Designing a nanobody against a PadR-family protein

The target is a PadR transcription regulator N-terminal domain-containing protein from Candidatus Bathyarchaeota: MENKFVRQIRRRLVKNFLDTIFLSELKKNQPQSAYALMNLVHRKFGFLISAGTVYALLYSMERKELVKGEISENKRIYRLTKKGKETIDIILKTKEEILQYAKTVF

The starting binder is a nanobody of 118 residues: QVQLQESGGGLVQAGGSLRLSCAASGTINDDYFMGWYRQAPGKERELVAGIIGPDNTDYADSVKSRFTISRDNAKNTVYLQMNSLKPEDTAVYYCAAISVDDLDLEYWGQGTQVTVSS

Predicted structure:
């Protein structure tokens, strides 16, 4: 049975890495809608995030030029930009270093 | 800090219309996602309509073409125009605001009841 504090830490990790999670998922399978990305988080990590949180994040990521949204068949879908692809490729190449940093935090 | 207050709910016959308003106490601008959610008894809360930026809107499939979300930044108010109402639209409707700059800043209103009689 998972401790309440451990569950809270897991939620914090997922929420704070949502942008990286979305970049990674779009690299695997694009384009995707906000609802598809929201449902993926629910399926993969087992907790709910607000659709509003997903929309706010995707808007922020688009303003940072990491993704591009467009209307297709009356819904907004998202694809990686060149900058977005380069960003996630760098992150994935440095994954082990990032995990080692986390070990030093606590 | 943002406080949200919904108004405009009530009892209406099927086929009728209602306009919900969500007044904000703080400045609400293009850097906030604003959404209308609803929750029927025994069901999970669902996003009905959302607006972010000047004209980026989205709707649940069940309300598409019948509901319209709009924002008046000068009045710090978000609206939900609900047309062609059905008994299935009966729910408590909540307004929510989520900061684009800090996703942990999430604000909710108290809710307003919408009841659609057949």
């Amino acid at each position: 049975m998972e401790n309440k504090f451990v569950r809270q830490i897991r939620r914090r990790l997922v929420k704070n890495f949502l942008d990286t999670i979305f970049l990674s998922e779009l690299k695997k399978n694009q384009p995707q809608s906000a609802y598809a990305l929201m449902n993926l988080v629910h399926r993969k990590f087992g907790f709910l995030i607000s659709a509003g949180t997903v929309y706010a994040l995707l808007y922020s990521m688009e303003r940072k030029e990491l993704v591009k949204g467009e209307i297709s068949e009356n819904k907004r879908i998202y694809r990686l930009t060149k900058k977005g692809k380069e960003t996630i490729d760098i992150i994935l190449k440095t994954k082990e270093e990032i995990l080692q940093y986390a070990k030093t935090v606590f | 800090q943002v406080q949200l207050q919904e108004s405009g709910g009530g009892l209406v016959q099927a086929g009728g219309s209602l306009r919900l308003s969500c007044a904000a106490s703080g400045t609400i601008n293009d850097d906030y996602f604003m959404g209308w959610y609803r929750q029927a008894p025994g069901k999970e809360r669902e996003l009905v309509a959302g607006i972010i930026g000047p004209d980026n809107t989205d709707y649940a499939d069940s309300v598409k073409s019948r509901f319209t979300i709009s924002r008046d930044n000068a009045k710090n108010t978000v609206y939900l125009q609900m047309n062609s109402l059905k008994p299935e639209d009966t729910a408590v409707y909540y307004c929510a605001a989520i900061s684009v700059d800090d996703l942990d800043l999430e604000y909710w209103g108290q809710g307003t009841q919408v009841t659609v009689s057949s």

Residues are numbered sequentially along each chain, without an antibody numbering scheme. The site centres on a target helix running from Ala51 to Arg63. The binder's Phe33, Leu47, Ile52, Ile98, Val100 and Leu103 lie against it, while its Asp31 and Asp104 form salt bridges with the target's Arg63 and Lys15. All structures and binding outcomes here are computed, and none has been measured. Each design swaps one or two binder residues in the parent, meaning the best design so far.

Q: Can I put glutamate in place of Ile52 and tyrosine in place of Asp104 without losing binding?

A: No, predicted binding drops sharply. In the parent, Ile52 of CDR2 rests on the target's Ala56 and Tyr59, and Asp104 of CDR3 pairs with its Lys15. The variant has no reliable pose. Adding charge to a nonpolar contact and removing a salt bridge could each hurt, and this design cannot separate them. Neither swap is kept.

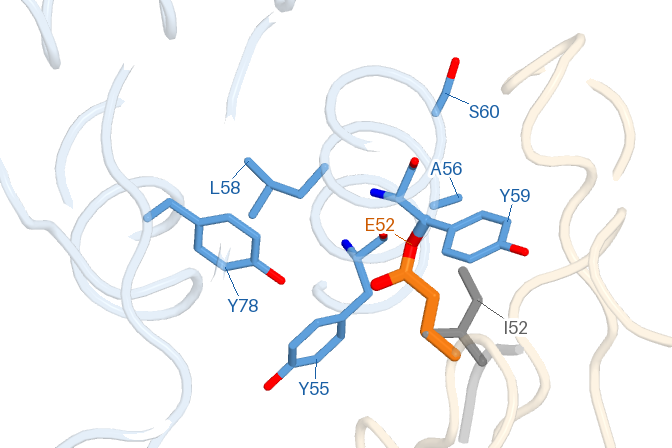
Glutamate in place of Ile52 near the target's Tyr55, Ala56 and Tyr59, with the old side chain gray, the new one orange and target residues blue. Here and below, any dashes link polar atoms that lie close in one sampled model; the text follows the consensus of the predictions, so the two can differ.

Q: Suppose I introduce tyrosine in place of Asp30 and isoleucine in place of Gly53. What happens to binding?

A: It is predicted to decrease. The original residues, in CDR1 and CDR2, only graze the target's Tyr59. The variant cannot be placed with confidence, and such faint contacts do not explain why. The parent stays.

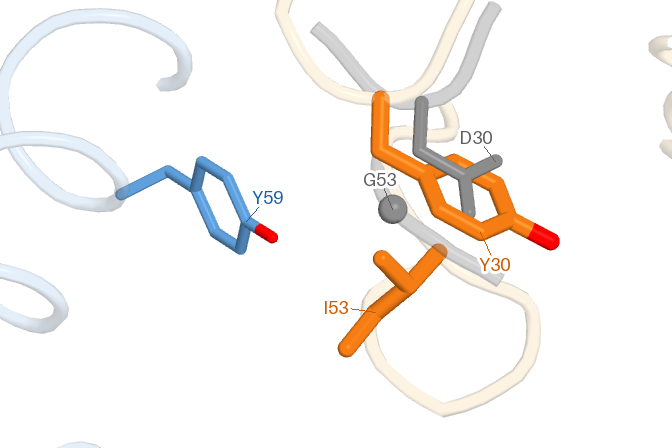
Tyrosine in place of Asp30 and isoleucine in place of Gly53, with the target's Tyr59.

Q: Could threonine in place of Ile98 weaken the interaction?

A: Unlikely; it is predicted to strengthen it. Ile98 in CDR3 lies against the target's Gly52 and Thr53, whereas threonine keeps only Gly52. Elsewhere, the binder's Asn56 gains a hydrogen bond to the target's Arg76, Asp61 a salt bridge to its Lys75, and Lys64 packing against its Asn74. A smaller, more polar residue may let the binder settle more closely. This design becomes the parent.

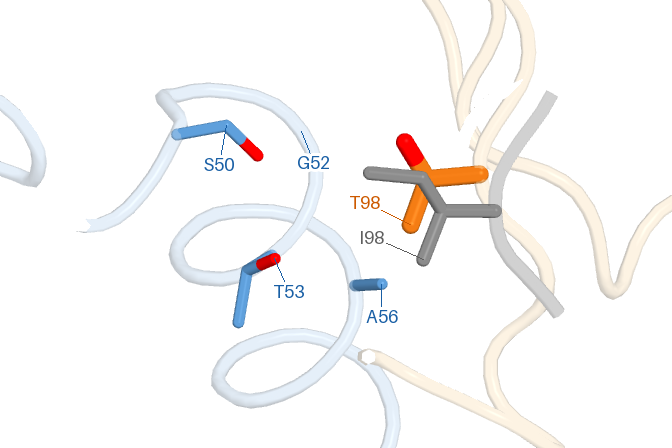
Threonine in place of Ile98, with the target's Ser50, Gly52, Thr53 and Ala56.

Q: Is the nanobody a worse binder than the parent with leucine in place of Phe33?

A: Yes, it is predicted to bind far worse, and no dependable pose emerges. Phe33 in CDR1 covers the target's Gly52 and Tyr55. Glycine leaves the helix surface open to a flat ring, which branched leucine probably cannot imitate. Phe33 stays.

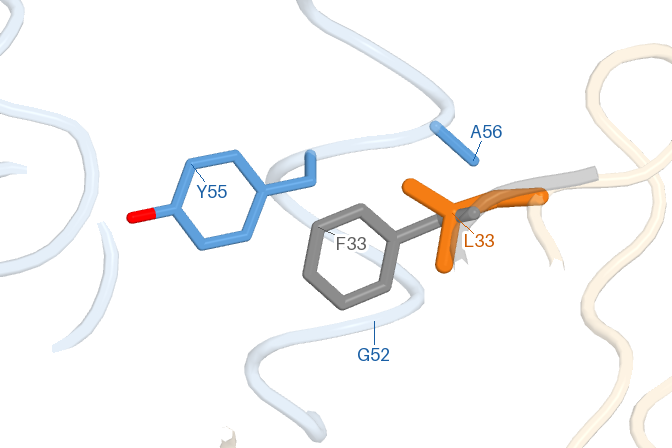
Leucine in place of Phe33, with the target's Gly52, Tyr55 and Ala56.

Q: With only glutamate in place of Ile52, does the binder hold on as well as before?

A: No, its predicted hold is much weaker, again without a trustworthy pose. This swap is therefore damaging by itself, probably because it presses a carboxylate against the nonpolar surfaces of the target's Ala56 and Tyr59. It leaves open what replacing the binder's Asp104 costs. The parent is unchanged.

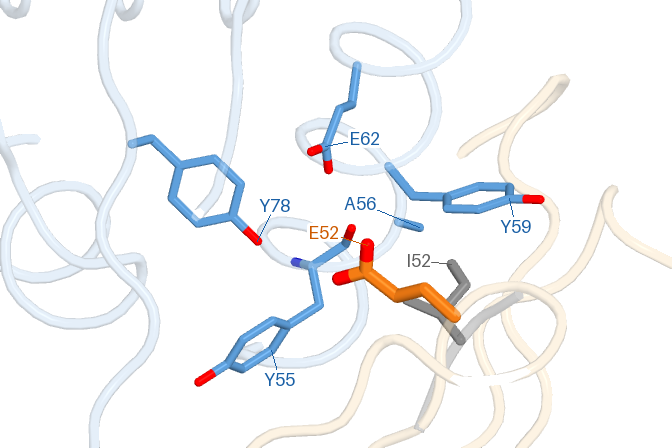
Glutamate in place of Ile52, with the target's Tyr55, Ala56, Tyr59 and Glu62.

Q: Can I use tyrosine in place of Phe33 without losing binding?

A: No, binding is expected to drop. The ring still covers the target's Gly52 and Tyr55 and now reaches Ala56. However, the binder's Asp31 and Asp61 lose their salt bridges, and its Asp58 loses a hydrogen bond to the target's Tyr55. The added hydroxyl may nudge the binder out of position, so the swap is dropped.

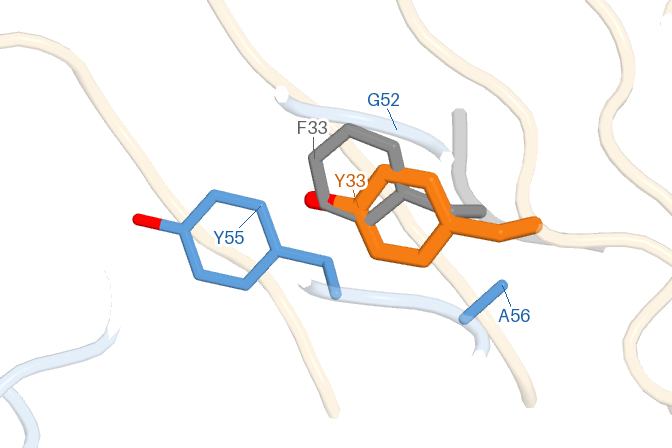
Tyrosine in place of Phe33, with the target's Gly52, Tyr55 and Ala56.

Q: What happens to binding if I introduce tryptophan in place of Asp31?

A: Predicted binding falls steeply, and the pose becomes uncertain. Asp31 in CDR1 forms a salt bridge with the target's Arg63. Tryptophan removes the negative charge and adds considerable bulk, and either change might be responsible. Asp31 stays.

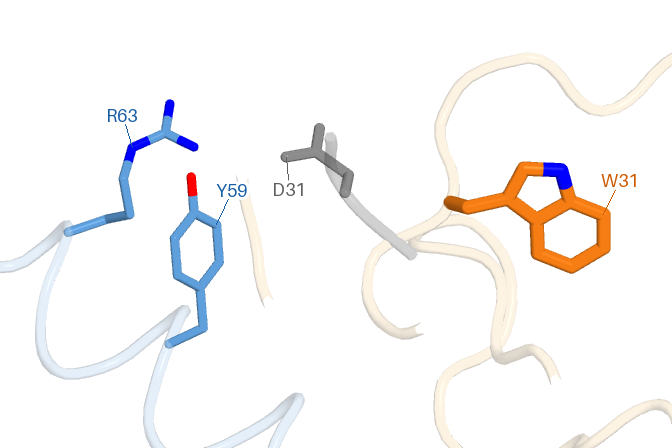
Tryptophan in place of Asp31, laid onto the parent's pose, with the target's Tyr59 and Arg63.

Q: Could arginine in place of Asn56, together with histidine in place of Ser99, weaken the interaction?

A: Unlikely; predicted binding stays similar. Asn56 in CDR2 packs against the target's Arg76 and hydrogen-bonds to it. Arginine trades that bond for contact with the target's Tyr59 and a salt bridge to its Glu62, though it puts a positive charge beside Arg76. Histidine in CDR3, like serine, only brushes the target's Ala56. Other contacts come and go, and neither swap is carried forward.

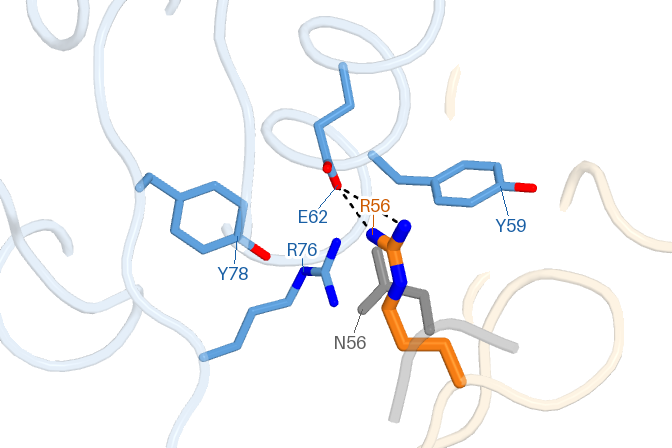
Arginine in place of Asn56, with the target's Tyr59, Glu62, Arg76 and Tyr78.

Q: Does leucine in place of Ser99 make a worse binder than the parent?

A: Yes, it is predicted to bind worse. Both residues scarcely reach the target's Ala56, and the binder's Phe33 even gains contact there. The contacts do not account for the decline, and serine is retained.

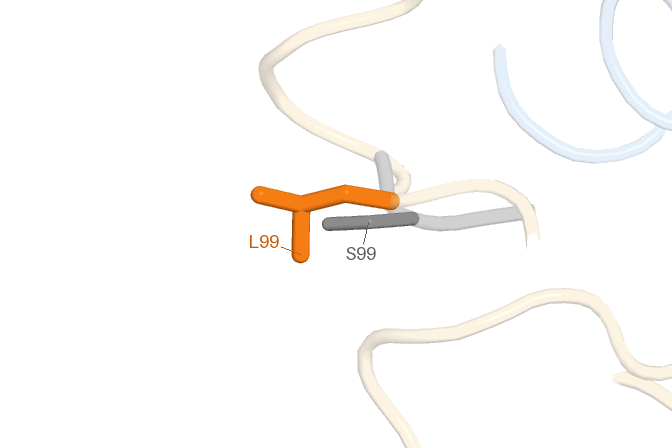
Leucine in place of Ser99, with no target residue near enough to be drawn.

Q: With glutamate in place of Asp58, does the binder still hold on as well?

A: Yes, about as well by prediction. Asp58 in CDR2 hydrogen-bonds to the target's Tyr55 and the backbone of its Arg76, and packs against both residues. The longer glutamate keeps only the packing on Tyr55, and the binder's Asn56 also lets go of Arg76. These bonds seem to be dispensable, but the parent stays.

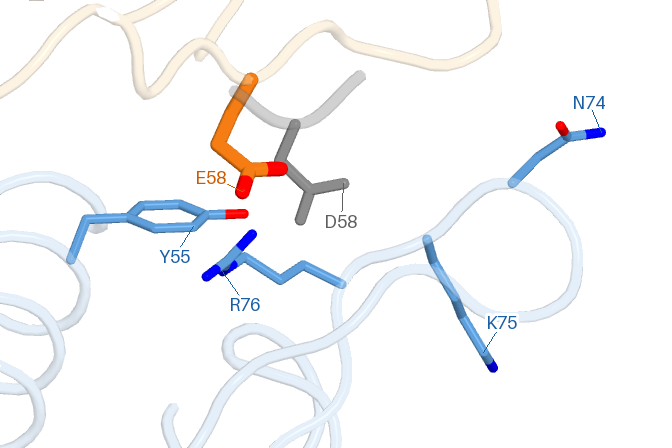
Glutamate in place of Asp58, with the target's Tyr55, Asn74, Lys75 and Arg76.

Q: Can I put valine in place of Leu103 without losing binding?

A: Yes, predicted binding holds steady. Leu103 in CDR3 lies on the target's Ala56 and Leu57 and hydrogen-bonds through its own backbone to the target's Thr53. The shorter valine preserves all of this and adds packing against Thr53. With no clear gain, it is not adopted.

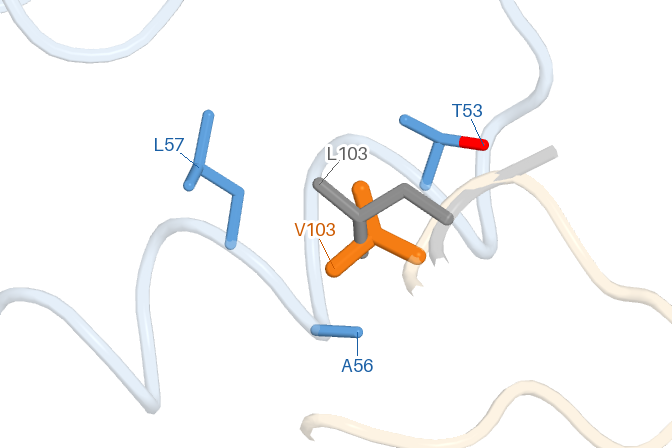
Valine in place of Leu103, with the target's Thr53, Ala56 and Leu57.

Q: Suppose I introduce lysine in place of Leu103. What happens to binding?

A: It is predicted to stay put, with the same contacts to the target's Thr53, Ala56 and Leu57. A backbone bond needs no particular side chain, and lysine's carbon stem can probably supply the packing while its charge stays in water. Leucine remains.

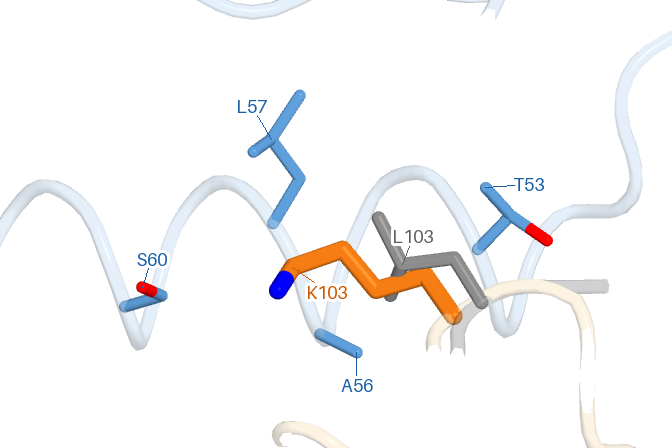
Lysine in place of Leu103, with the target's Thr53, Ala56, Leu57 and Ser60.

Q: Could serine in place of Gly53 weaken the interaction?

A: Unlikely; it is expected to stay similar. Glycine's faint contact with the target's Tyr59 disappears, and serine makes no lasting one. Among other shifts, the binder's Asp101 gains a salt bridge to the target's Arg63. There seems to be room for a small side chain, but the parent stands.

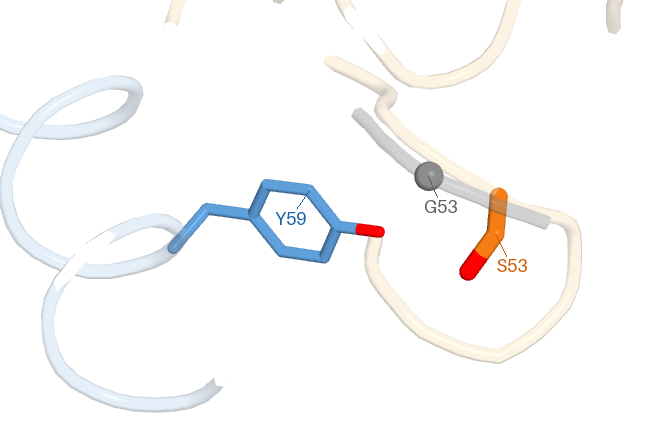
Serine in place of Gly53, with the target's Tyr59.

Q: Is the nanobody a worse binder with leucine in place of Ile52?

A: Yes, it is predicted to bind worse. Isoleucine touches the target's Ala56 and Tyr59, while leucine touches only Tyr59. The two have the same size but branch differently, which suggests that shape matters here as well as nonpolar character. Ile52 stays.

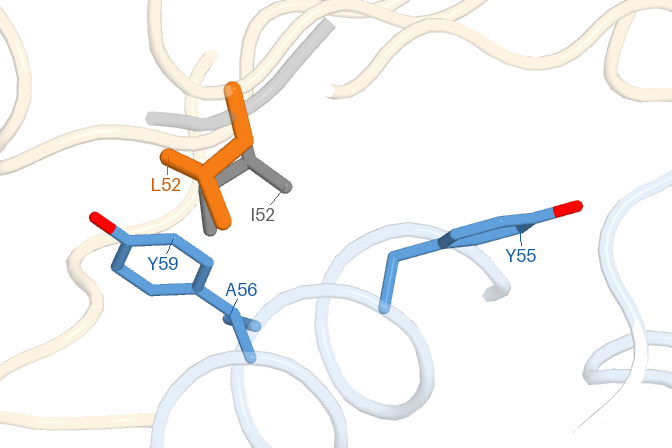
Leucine in place of Ile52, with the target's Tyr55, Ala56 and Tyr59.

Q: With only arginine in place of Asn56, does the binder hold on as well as before?

A: Yes, and the prediction is that it holds on better. Arginine again lies against the target's Tyr59 and Arg76 and pairs with Glu62. This apparently outweighs the nearby like charge, the lost hydrogen bond to Arg76 and lost contacts with the target's Lys75 and Asn74. Histidine at binder position 99 may have masked the benefit earlier. This design becomes the parent.

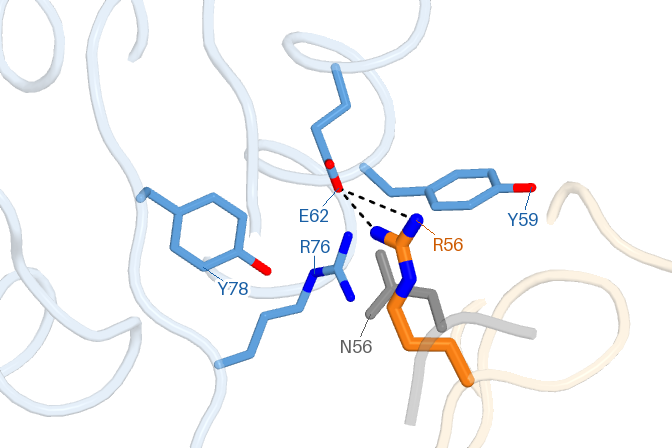
Arginine in place of Asn56, with the target's Tyr59, Glu62, Arg76 and Tyr78.

Q: Can I use leucine in place of Glu106 without losing binding?

A: No, binding is expected to drop. In this parent, Glu106 of CDR3 hydrogen-bonds to the target's Ser50, in the loop just before the helix. Leucine's side chain cannot accept that bond and finds no stable contact of its own, which probably explains the loss. Glu106 stays.

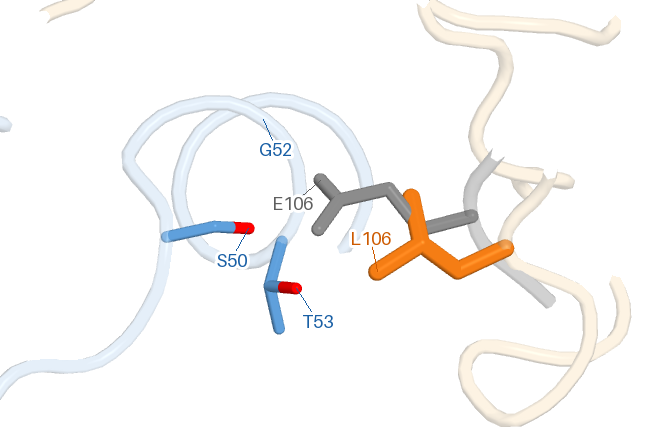
Leucine in place of Glu106, with the target's Ser50, Gly52 and Thr53.

Q: What happens to binding if I introduce asparagine in place of Thr98 and lysine in place of Leu105?

A: Predicted binding increases. In this parent, Thr98 touches the target's Gly52 and Ala56. Asparagine keeps Gly52 and adds a hydrogen bond to the target's Thr53, while the binder's Asp58 and Leu103 lose some packing. Neither residue at binder position 105, also in CDR3, engages the target consistently. The new bond is a plausible cause, but the swaps are not tested separately. Both enter the new parent.

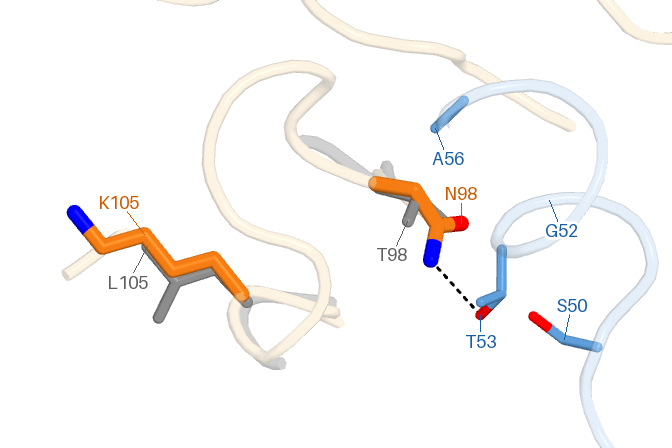
Asparagine in place of Thr98 and lysine in place of Leu105, with the target's Ser50, Gly52, Thr53 and Ala56.

Q: Could asparagine in place of Arg56 weaken the interaction?

A: Yes, it is predicted to weaken it. The salt bridge to the target's Glu62 disappears, and the shorter asparagine only skims its Tyr59 and Arg76. The binder's Lys64 regains packing against the target's Asn74, apparently too little to compensate. Arg56 stays.

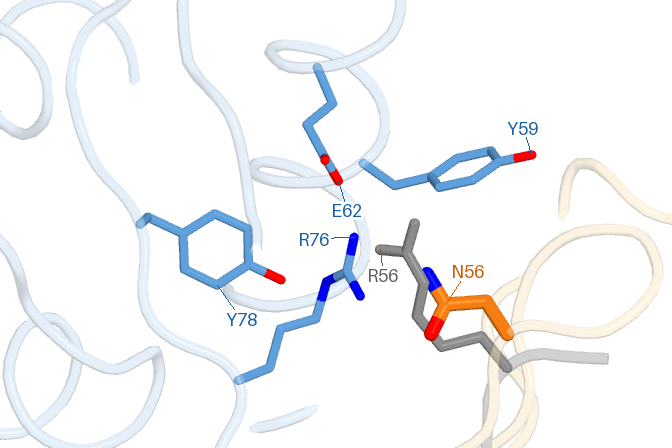
Asparagine in place of Arg56, with the target's Tyr59, Glu62, Arg76 and Tyr78.

The best design overall carries arginine in place of Asn56, asparagine in place of Ile98 and lysine in place of Leu105. It has a confidently modelled interface and is predicted to bind far better than the start.

Its sequence is: QVQLQESGGGLVQAGGSLRLSCAASGTINDDYFMGWYRQAPGKERELVAGIIGPDRTDYADSVKSRFTISRDNAKNTVYLQMNSLKPEDTAVYYCAANSVDDLDKEYWGQGTQVTVSS

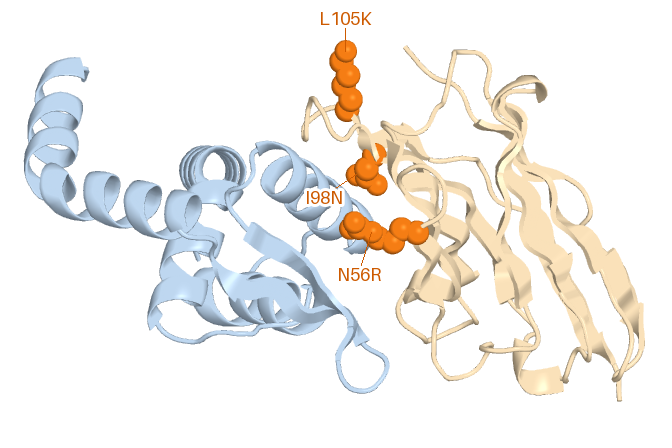
The whole final complex, with the target pale blue, the binder pale orange and the side chains that differ from the start as orange spheres.

Against this target, the predictions favor a closely fitted nonpolar centre: binder Phe33 over the target's Gly52 and Tyr55, and binder Ile52 against its Tyr59. The binder's Tyr37, Leu47 and Val100 also meet the helix, but are never varied. Around this centre they favor matching polar partners: Asp31 for the target's Arg63, Arg56 for its Glu62, Glu106 for its Ser50, and a small polar residue at binder position 98 near its Gly52 and Thr53. Binder Asp101 and Asp104 add salt bridges to the target's Arg63 and Lys15, though their separate worth is untested.

There is latitude on the binder for serine at 53, glutamate at 58, and valine or lysine at 103. The predictions argue against negative charge at 52, even close substitutes for Phe33 or Ile52, leucine at 99, and hydrophobic replacements for the acidic residues at 31 and 106.